# Shaping an antibody against a Gemella YukD-family protein

How do you grip a surface where greasy side chains and charged ones sit shoulder to shoulder? Covering the first kind is usually favorable, while covering the second costs energy unless the binder replaces the water it pushes away. That is the problem posed by this site on a YukD-family type VII secretion protein from Gemella.

Target sequence: MNTEYIDISLDFRKYIDKVVDIRVPNNMTVKELLKIIVESYGLPLEIKNPSIRVENFNVMLTGFSFLYSSQYVRNGSLLVVEKL

Starting antibody Fv: VH: QVQLVQSGAEVKKPGSSVKVSCKASGGSFSSIGISWVRQAPGQGLEYLGWIETYLGTTKYNEKFKGRVTITADKSTSTAYMELSSLRSEDTAVYYCARGGGPAVIGDLALDYWGQGTMVTVSS VL: DVVMTQSPLSLPVTLGQPASISCRSSQSLVDSNGNTLLYWFQQRPGQSPRRLIYKVSNRASGVPDRFSGSGSGTDFTLKISRVEAEDVGVYYCMQLSLDISTFGQGTKLEIK

Co-folded model of the target and the binder:
Amino acid sequence: MNTEYIDISLDFRKYIDKVVDIRVPNNMTVKELLKIIVESYGLPLEIKNPSIRVENFNVMLTGFSFLYSSQYVRNGSLLVVEKL
Amino acid sequence: QVQLVQSGAEVKKPGSSVKVSCKASGGSFSSIGISWVRQAPGQGLEYLGWIETYLGTTKYNEKFKGRVTITADKSTSTAYMELSSLRSEDTAVYYCARGGGPAVIGDLALDYWGQGTMVTVSS
Amino acid sequence: DVVMTQSPLSLPVTLGQPASISCRSSQSLVDSNGNTLLYWFQQRPGQSPRRLIYKVSNRASGVPDRFSGSGSGTDFTLKISRVEAEDVGVYYCMQLSLDISTFGQGTKLEIK
């Protein structure tokens, strides 16, 4: 398990007009990340069975995936929220 | 609304310790962390350290190394800062603020502050 | 340690006039993603600090548009286009760090 902090962007625009730039540990699951961000930013969204897509690579991560599980999730990545 | 509520003022003798609490409410205690900042009377802001609550990682200002301990309790959404071996120059208002440190969420770094806790160290 | 230096330290201003506060860092504040981690805080008399500006130029929620931030690299500026009585207080710049963040000395803004 490779624990390090990465700088990424989360794109919520499918649901709300918001893109956030964040620095997070990579040993976080997608579901945990989305819950933390929704809570921290006070977004009117509920996280149930989420998924994200890594832009430019068309790589999907499910809610149970760790951010470190994909080599395409790295500094500068844009993670598009596909499902909540 | 996110609120950070700190414990009440304290008067301490030199050589003792103080532990200040910071309870988050109205939002997530979350893994974005808590920073501690102090301000001596008539002086500027001085950063003490931070805790990131997802992994429990801490960092301390080297000036206070060995005297500052920062902890958190997720179950009560409360962070704590303990300063030991108190001296008169530690007299200050101690603030907690959300975020900071590794910049887990850089847009939210130090976006909410507690009301401050006055700690007076006198013989 | 990153040293943050503010100028001026005391800033008397006439109501309705502009004010400008400079902040210089001892090293670049640009991270590996191109974000510049420079922040501005306001502390009104007897109050906790509040965040005004994050990442050089972004106003925090509820901050009036008369406040603006600018700069790059090591040189940064907070401007108030028209000073109001409620703007009295001390203004701090801060660099955000993975280790320990540091503040400037503060600039006391007062109405003359």
């Amino acid at each position: 398990m490779n624990t390090e902090y990465i700088d990424i962007s989360l794109d919520f625009r499918k649901y709300i007009d918001k893109v956030v730039d964040i620095r997070v540990p990579n040993n976080m699951t997608v579901k945990e990340l989305l819950k933390i961000i929704v809570e921290s930013y006070g977004l009117p969204l509920e996280i149930k069975n989420p998924s994200i897509r890594v832009e430019n690579f068309n790589v999907m991560l499910t809610g149970f995936s760790f951010l470190y599980s994909s080599q395409y999730v790295r500094n500068g990545s844009l993670l598009v929220v596909e499902k909540l | 609304q996110v609120q950070l509520v700190q414990s009440g003022a304290e008067v301490k003798k030199p050589g003792s310790s103080v532990k200040v609490s910071c309870k988050a409410s109205g939002g997530s205690f979350s893994s974005i962390g808590i920073s501690w900042v102090r301000q001596a009377p008539g002086q500027g802001l001085e950063y003490l350290g931070w805790i990131e609550t997802y992994l429990g990682t801490t960092k301390y200002n080297e000036k206070f190394k060995g005297r500052v301990t920062i902890t958190a309790d997720k179950s009560t959404s409360t962070a704590y800062m303990e300063l030991s071996s108190l001296r008169s120059e530690d007299t200050a208002v101690y603030y907690c603020a959300r975020g900071g440190g590794p910049a887990v969420i850089g847009d939210l770094a130090l976006d909410y502050w507690g009301q401050g806790t006055m700690v007076t160290v006198s013989s | 340690d990153v040293v943050m230096t503010q100028s001026p330290l005391s800033l008397p201003v006439t109501l309705g006039q502009p004010a400008s506060i400079s902040c210089r860092s001892s090293q670049s504040l640009v991270d590996s993603n191109g974000n510049t981690l420079l922040y501005w805080f306001q502390q009104r008399p007897g109050q906790s600090p509040r965040r005004l500006i994050y990442k050089v130029s972004n106003r925090a929620s509820g901050v009036p548009d008369r406040f603006s931030g600018s700069g790059s690299g090591t040189d940064f500026t907070l401007k108030i286009s028209r000073v109001e009585a409620e703007d009295v207080g001390v203004y701090y710049c801060m660099q955000l760090s993975l280790d320990i963040s540091t503040f400037g000395q503060g600039t006391k803004l007062e109405i003359k």

Binder residues carry H: for the heavy chain or L: for the light chain, and target residues have no prefix. Numbering is sequential along each chain. The site spans strand residues Y5, D7 and V20 to P25, a helical face from E32 to Y41, and nearby loops.

Each variant is built on, and compared with, the best design so far, called the parent. All structures and outcomes here come from computation, and none has been checked by experiment.

## 1. H:G106F

Problem: Would H:G106F make the binder better?

Solution: Probably, yes, and by a large predicted margin. Glycine at this CDR-H3 position makes no lasting contact. Phenylalanine packs against D7, D21, I22 and R23, and its backbone hydrogen-bonds to that of D21. Covering the strand surface while pairing with its backbone seems to outweigh the loss of H:D107 packing against Y41. This variant becomes the parent.

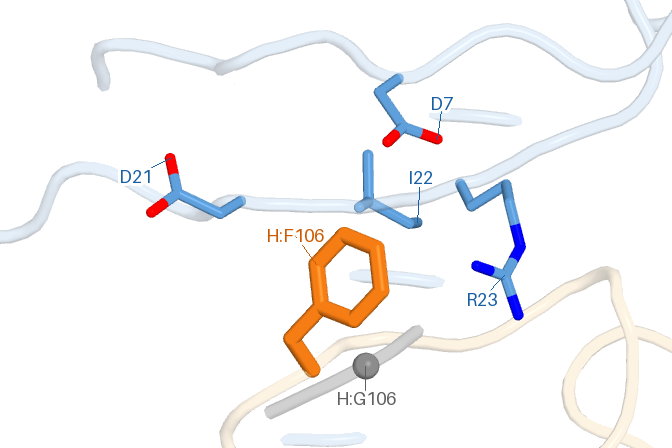
H:G106F beside D7, D21, I22 and R23, with the old side chain in gray, the new one in orange and target residues in blue. Only one of the repeated predictions is pictured each time, with dashes for its possible hydrogen bonds; some don't hold up in repeat predictions, and the text doesn't count them.

## 2. H:R98N + H:A103Y

Problem: Will H:R98N + H:A103Y let the binder engage the target more strongly?

Solution: No, less strongly, according to the prediction. In CDR-H3, tyrosine turns alanine's glancing contacts into packing with Y5, V24, P25, M28 and I36, while asparagine gives up arginine's light touch on S40. H:P102 also loses a backbone hydrogen bond to R23, and H:I105 leaves I37. Either change could be responsible.

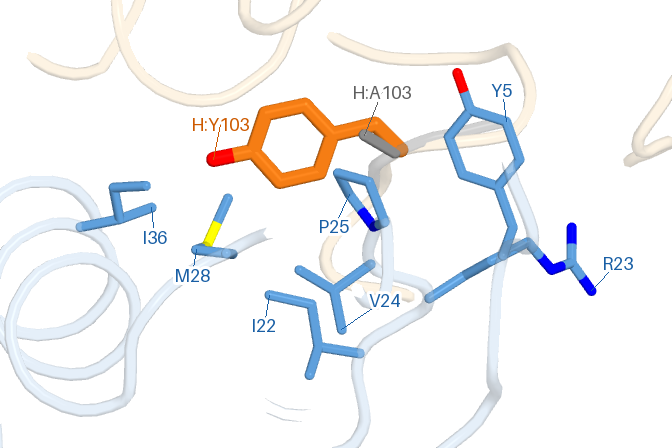
H:A103Y among Y5, V24, P25, M28 and I36.

## 3. H:R98G

Problem: Is the H:R98G variant a stronger binder?

Solution: No, it is predicted to be much weaker. The arginine only grazes S40 in this parent, yet its removal also costs H:P102 its Y5 contact and separates H:F106 and L:N33 from D7. New contacts from H:T57 and L:N35 do not compensate. The arginine may support CDR-H3 from its base.

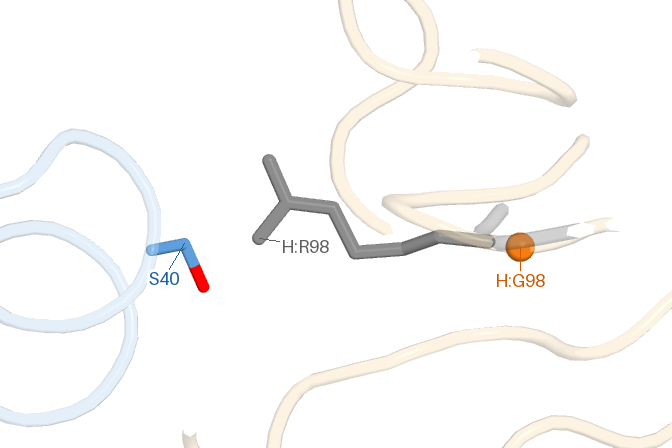
H:R98G beside S40.

## 4. H:A103I

Problem: Would H:A103I improve the binder?

Solution: Probably, yes; the computed result is better. Alanine only brushes Y5, R23 and P25, whereas isoleucine settles against P25, whose nonpolar ring plausibly suits a larger aliphatic partner. Elsewhere, H:I105 reaches V20 and H:S30 hydrogen-bonds to S40, although hydrogen bonds from H:E52 to Y5 and H:P102 to R23 disappear. This is the new parent.

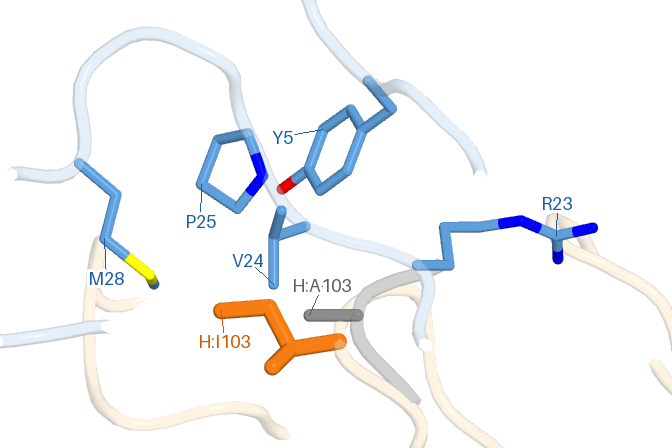
H:A103I among Y5, R23, V24, P25 and M28.

## 5. H:A109P

Problem: Will H:A109P let the binder hold the target more strongly?

Solution: No, about as strongly in the model. Neither residue at this CDR-H3 position keeps in contact with the target. H:D107 gains packing and a hydrogen bond with Y41, and L:D31 forms a salt bridge with R23, but H:I105 loses V20. The parent stays.

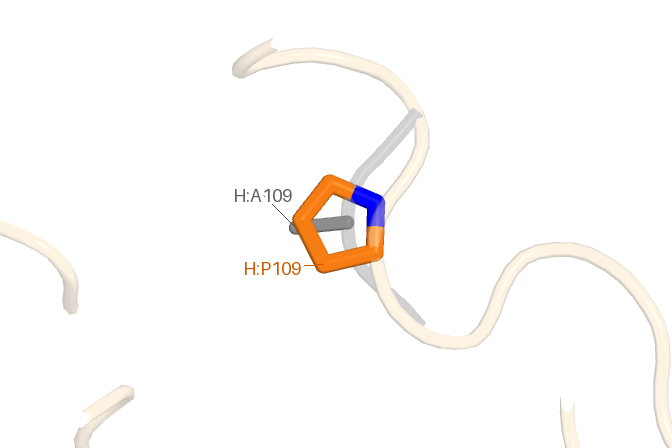
H:A109P, with no target residue near enough to draw.

## 6. H:Y54K + L:L98R

Problem: Is the H:Y54K + L:L98R variant a stronger binder?

Solution: No, its predicted binding is weaker. In CDR-H2, tyrosine lies against P25, M28 and E32 and hydrogen-bonds to E32. Lysine forms a salt bridge with E32 but retains only the M28 packing. In CDR-L3, arginine keeps leucine's contact with R23 and adds a salt bridge to D7 and a hydrogen bond to N75. It also puts a positive charge beside R23. That repulsion or the lost aromatic packing may outweigh the new salt bridges.

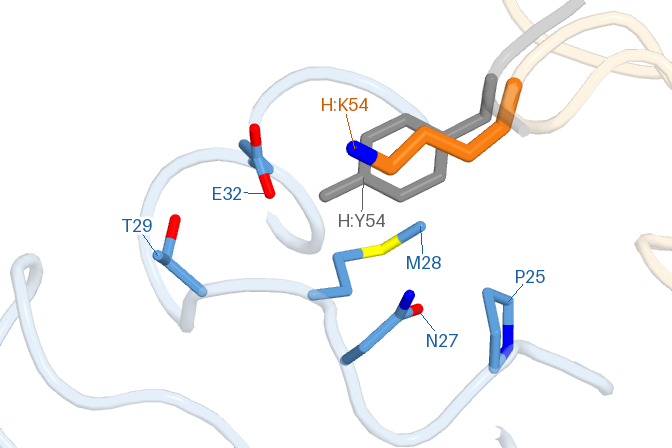
H:Y54K near P25, N27, M28, T29 and E32.

## 7. H:I103G

Problem: Would H:I103G make the binder better?

Solution: Probably not; it looks far worse. Glycine makes a backbone hydrogen bond with R23 but abandons isoleucine's packing against P25. Elsewhere, the binder trades hydrogen bonds to S40 for ones to Y5. Together with variant 4, this suggests that nonpolar bulk matters here, and glycine may also loosen the loop.

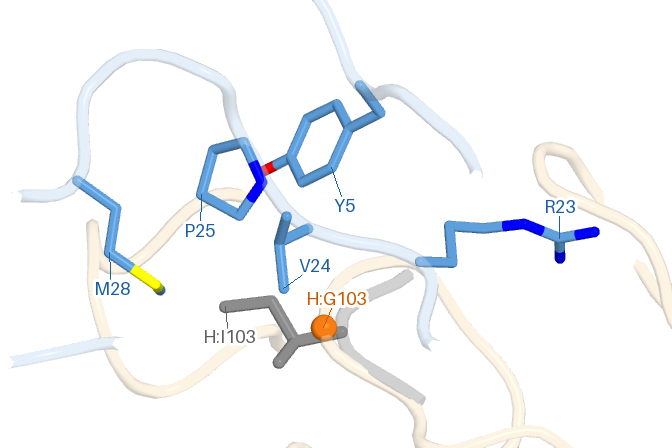
H:I103G among Y5, R23, V24, P25 and M28.

## 8. H:L110F

Problem: Will H:L110F let the binder engage more strongly?

Solution: No, predicted binding is about the same. Neither leucine nor phenylalanine makes a lasting target contact from this spot late in CDR-H3. Along the target helix, H:S28 gains packing with E39 while H:S30 loses its hydrogen bond to S40. The parent is kept.

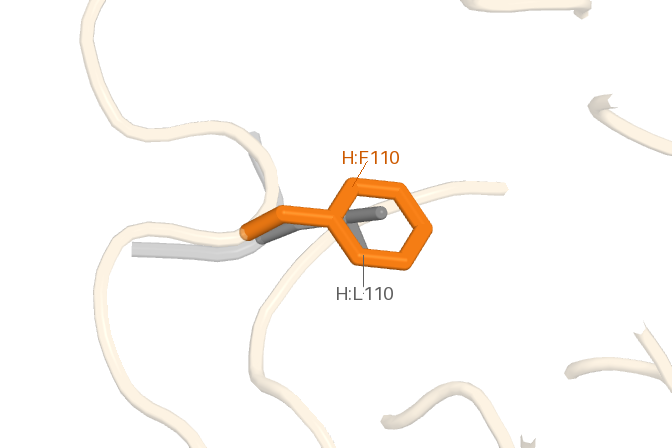
H:L110F, with no target residue close enough to show.

## 9. H:L55F

Problem: Is the H:L55F variant a stronger binder?

Solution: No, it is expected to bind about as well. Both side chains rest against P25 from CDR-H2, and with the ring in place, neighboring H:Y54 loses its own P25 contact. The extra bulk appears to buy nothing, and leucine stays.

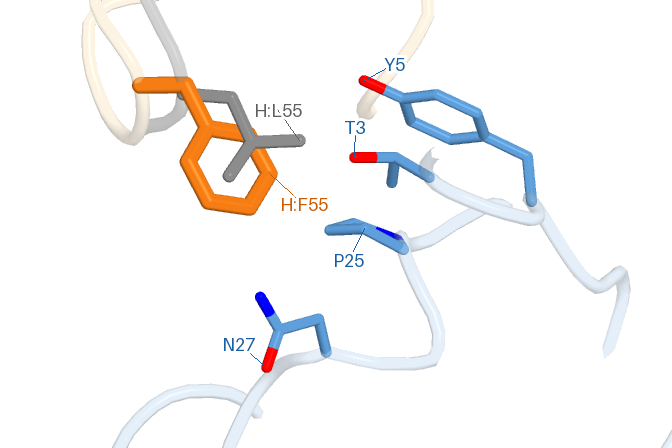
H:L55F near T3, Y5, P25 and N27.

## 10. H:F106H

Problem: Would H:F106H give a better binder?

Solution: Probably not; the prediction is much worse. Histidine preserves the backbone hydrogen bond and packing with D21, but no longer covers D7, I22 or R23. H:I105 also loses V20. Backbone pairing alone seems insufficient, with the smaller, more polar ring a poor substitute for phenylalanine.

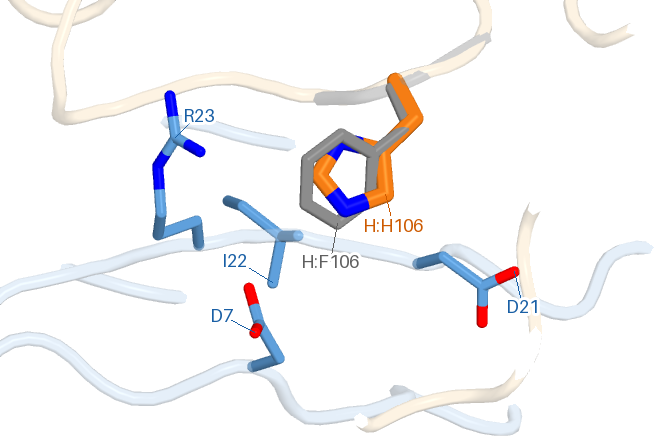
H:F106H beside D7, D21, I22 and R23.

## 11. H:P102I + H:V104Y

Problem: Will H:P102I + H:V104Y strengthen the binder's grip?

Solution: No, the modelled grip is far weaker. Within CDR-H3, isoleucine keeps proline's Y5 contact and adds P25, while tyrosine keeps valine's backbone hydrogen bond with R23. Other residues gain packing around M28 and I36, but H:F106 loses D7, H:I105 loses V20 and H:S30 loses S40. The bulkier pair may shift the loop, though this variant cannot apportion the blame.

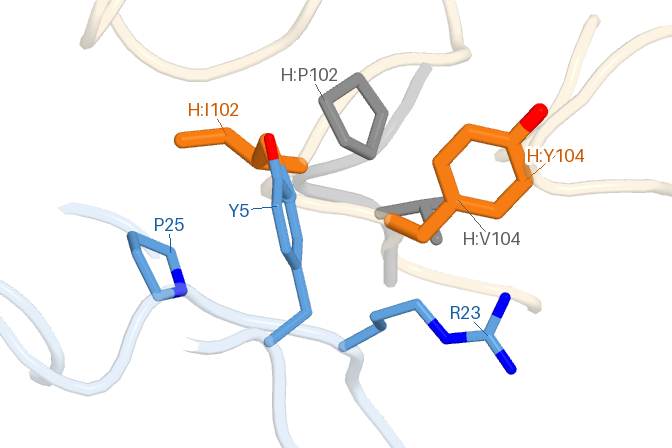
H:P102I + H:V104Y near Y5, R23 and P25.

## 12. H:F106G

Problem: Is the H:F106G variant a stronger binder?

Solution: No, it is computed to be far weaker. Returning to glycine reduces the packing across D7, D21, I22 and R23 to a faint touch on D21. The backbone hydrogen bond goes too, as does the salt bridge from L:K55 to D21. H:D107 recovers its hold on Y41, which apparently cannot replace the ring.

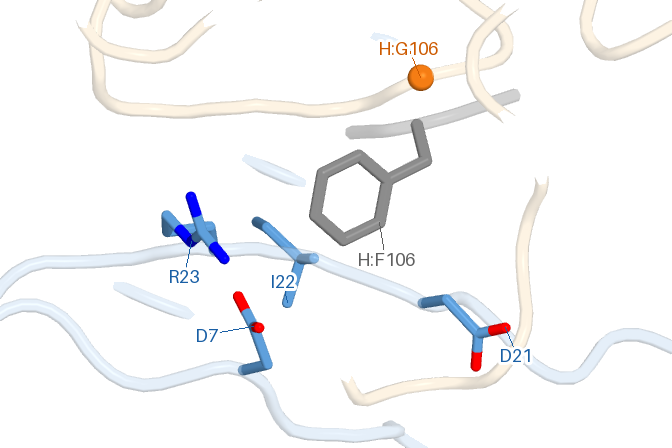
H:F106G beside D7, D21, I22 and R23.

## 13. L:S32T

Problem: Would L:S32T make the binder better?

Solution: Probably not; it looks unchanged. Serine in this CDR-L1 position has no persistent target contact, and threonine merely skims N75. An extra methyl group at the rim seems to bury too little to matter, so the parent stands.

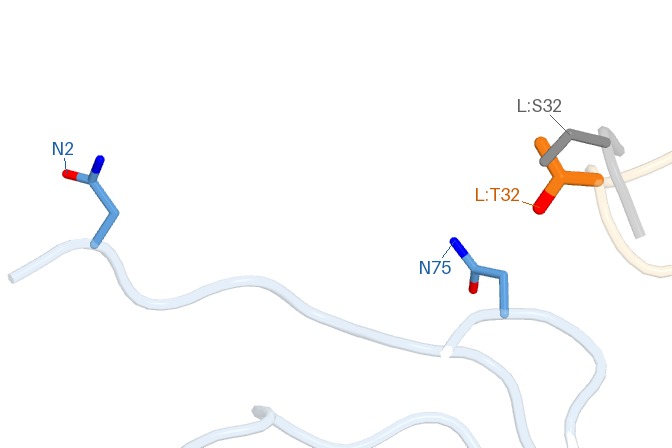
L:S32T near N2 and N75.

## 14. H:P102I

Problem: Will H:P102I alone let the binder engage more strongly?

Solution: No, less strongly in the prediction. Both residues pack against Y5, so the contacts do not explain the drop. One possibility is that proline's constrained backbone helps hold CDR-H3 in a useful shape.

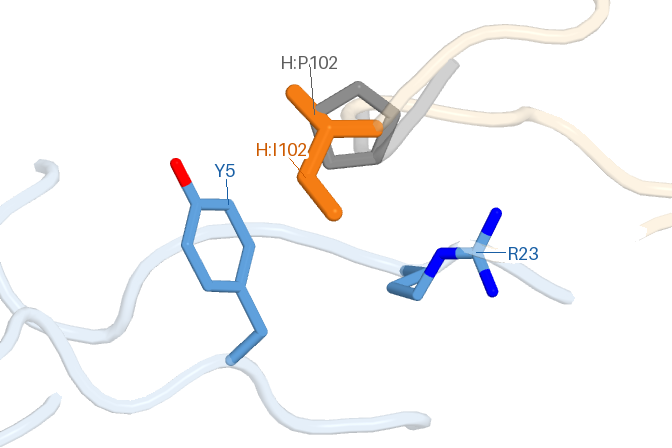
H:P102I beside Y5 and R23.

## 15. H:V104F

Problem: Is the H:V104F variant a stronger binder?

Solution: No, it is predicted to be a much weaker one. Phenylalanine retains the backbone hydrogen bond with R23 and adds packing against V24, P25 and M28. However, H:P102 loses Y5, which H:E52 now contacts, and H:I103 loses P25. The ring may win its contacts by displacing its neighbors, a reading that also fits the poor result with tyrosine in variant 11.

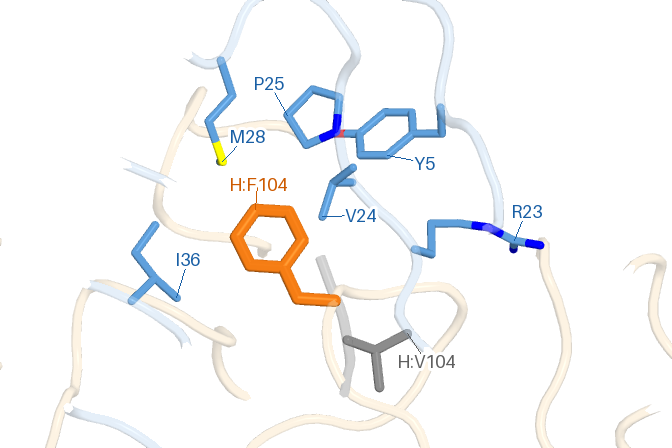
H:V104F among Y5, R23, V24, P25 and M28.

## 16. H:I32R + H:Y54I

Problem: Would H:I32R + H:Y54I improve the binder?

Solution: Probably not; it looks far worse. In CDR-H1, arginine packs against S40, where isoleucine only grazes I36 and S40. In CDR-H2, the new isoleucine contacts M28 and I36 but forfeits tyrosine's packing with P25 and E32 and its hydrogen bond to E32. Both H:S30 and H:R98 lose hydrogen bonds to S40. Crowding there and removal of the tyrosine are both plausible causes.

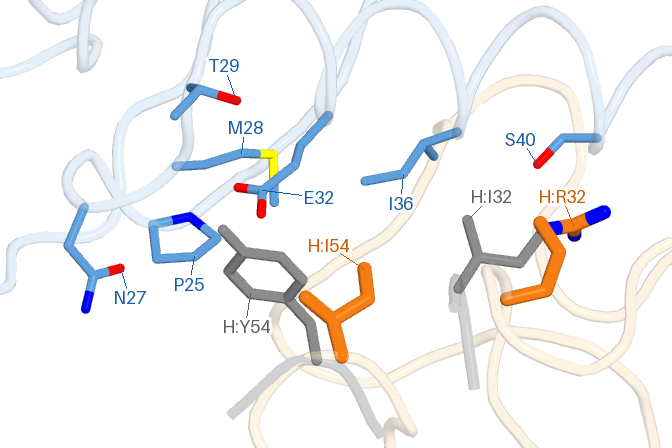
H:I32R + H:Y54I near P25, M28, E32, I36 and S40.

## 17. H:A109P + H:L110F

Problem: Will H:A109P + H:L110F let the binder engage the target more strongly?

Solution: Yes, more strongly in the model, although each change alone makes little difference. Neither position has a lasting target contact before or after. H:D107 gains packing and a hydrogen bond with Y41, and H:Y54 moves from P25 to I36, while H:L55 loses P25 and H:S30 loses S40. The Y41 contacts also appear in variant 5, so they cannot be the whole explanation. The pair may jointly shape the base of CDR-H3, and both changes are kept.

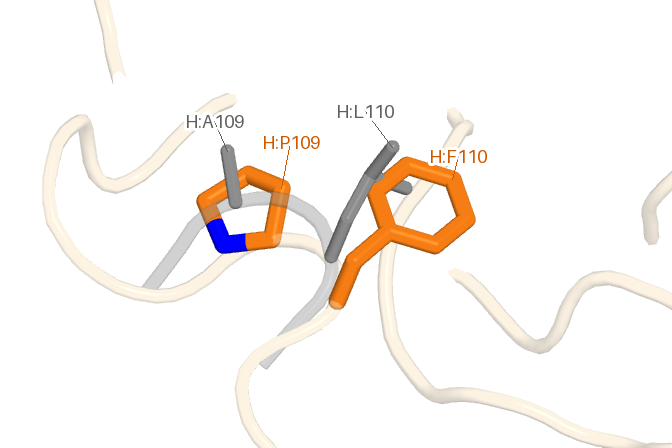
H:A109P + H:L110F, with no target residue near enough to draw.

## The resulting design

Variant 17 is the best overall and is predicted to bind far better than the start. It carries H:A103I + H:G106F + H:A109P + H:L110F, all in CDR-H3, and its interface is modelled with confidence.

Final sequences: VH: QVQLVQSGAEVKKPGSSVKVSCKASGGSFSSIGISWVRQAPGQGLEYLGWIETYLGTTKYNEKFKGRVTITADKSTSTAYMELSSLRSEDTAVYYCARGGGPIVIFDLPFDYWGQGTMVTVSS VL: DVVMTQSPLSLPVTLGQPASISCRSSQSLVDSNGNTLLYWFQQRPGQSPRRLIYKVSNRASGVPDRFSGSGSGTDFTLKISRVEAEDVGVYYCMQLSLDISTFGQGTKLEIK

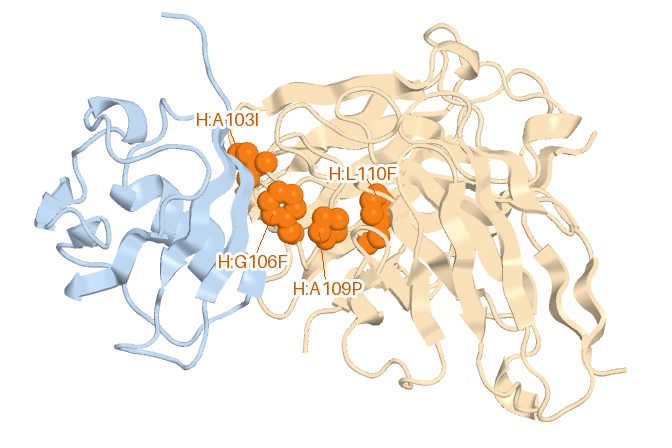
The final complex, with the target in pale blue, the binder in pale orange and side chains that differ from the start as orange spheres.

## What this target wants

The predictions favor a CDR-H3 that pairs with the target's backbone at D21 and R23 and covers the nearby surface with well-sized nonpolar groups. The clearest preferences are the phenyl ring of H:F106 across D7 and D21 to R23, and the aliphatic H:I103 against P25. Rigid H:P102 beside Y5 and compact H:V104 both fare better than their tested replacements.

Around that core, nonpolar H:I105 and H:L108 meet Y41, with H:D107 supplying a hydrogen bond. H:R98 bonds to the backbone of S40, and polar CDR-L1 residues serve D7, R23 and N75. H:Y54 offers both packing and a hydrogen bond to E32 and looks worth keeping, though it is only ever replaced alongside another change. Away from the target, H:P109 and H:F110 are favored as a pair.

The predictions argue against glycine at H:98, H:103 or H:106, histidine at H:106 and aromatic bulk at H:104. More tentatively, they discourage placing a positive charge beside R23 or gaining new contacts by dislodging the loop's existing ones.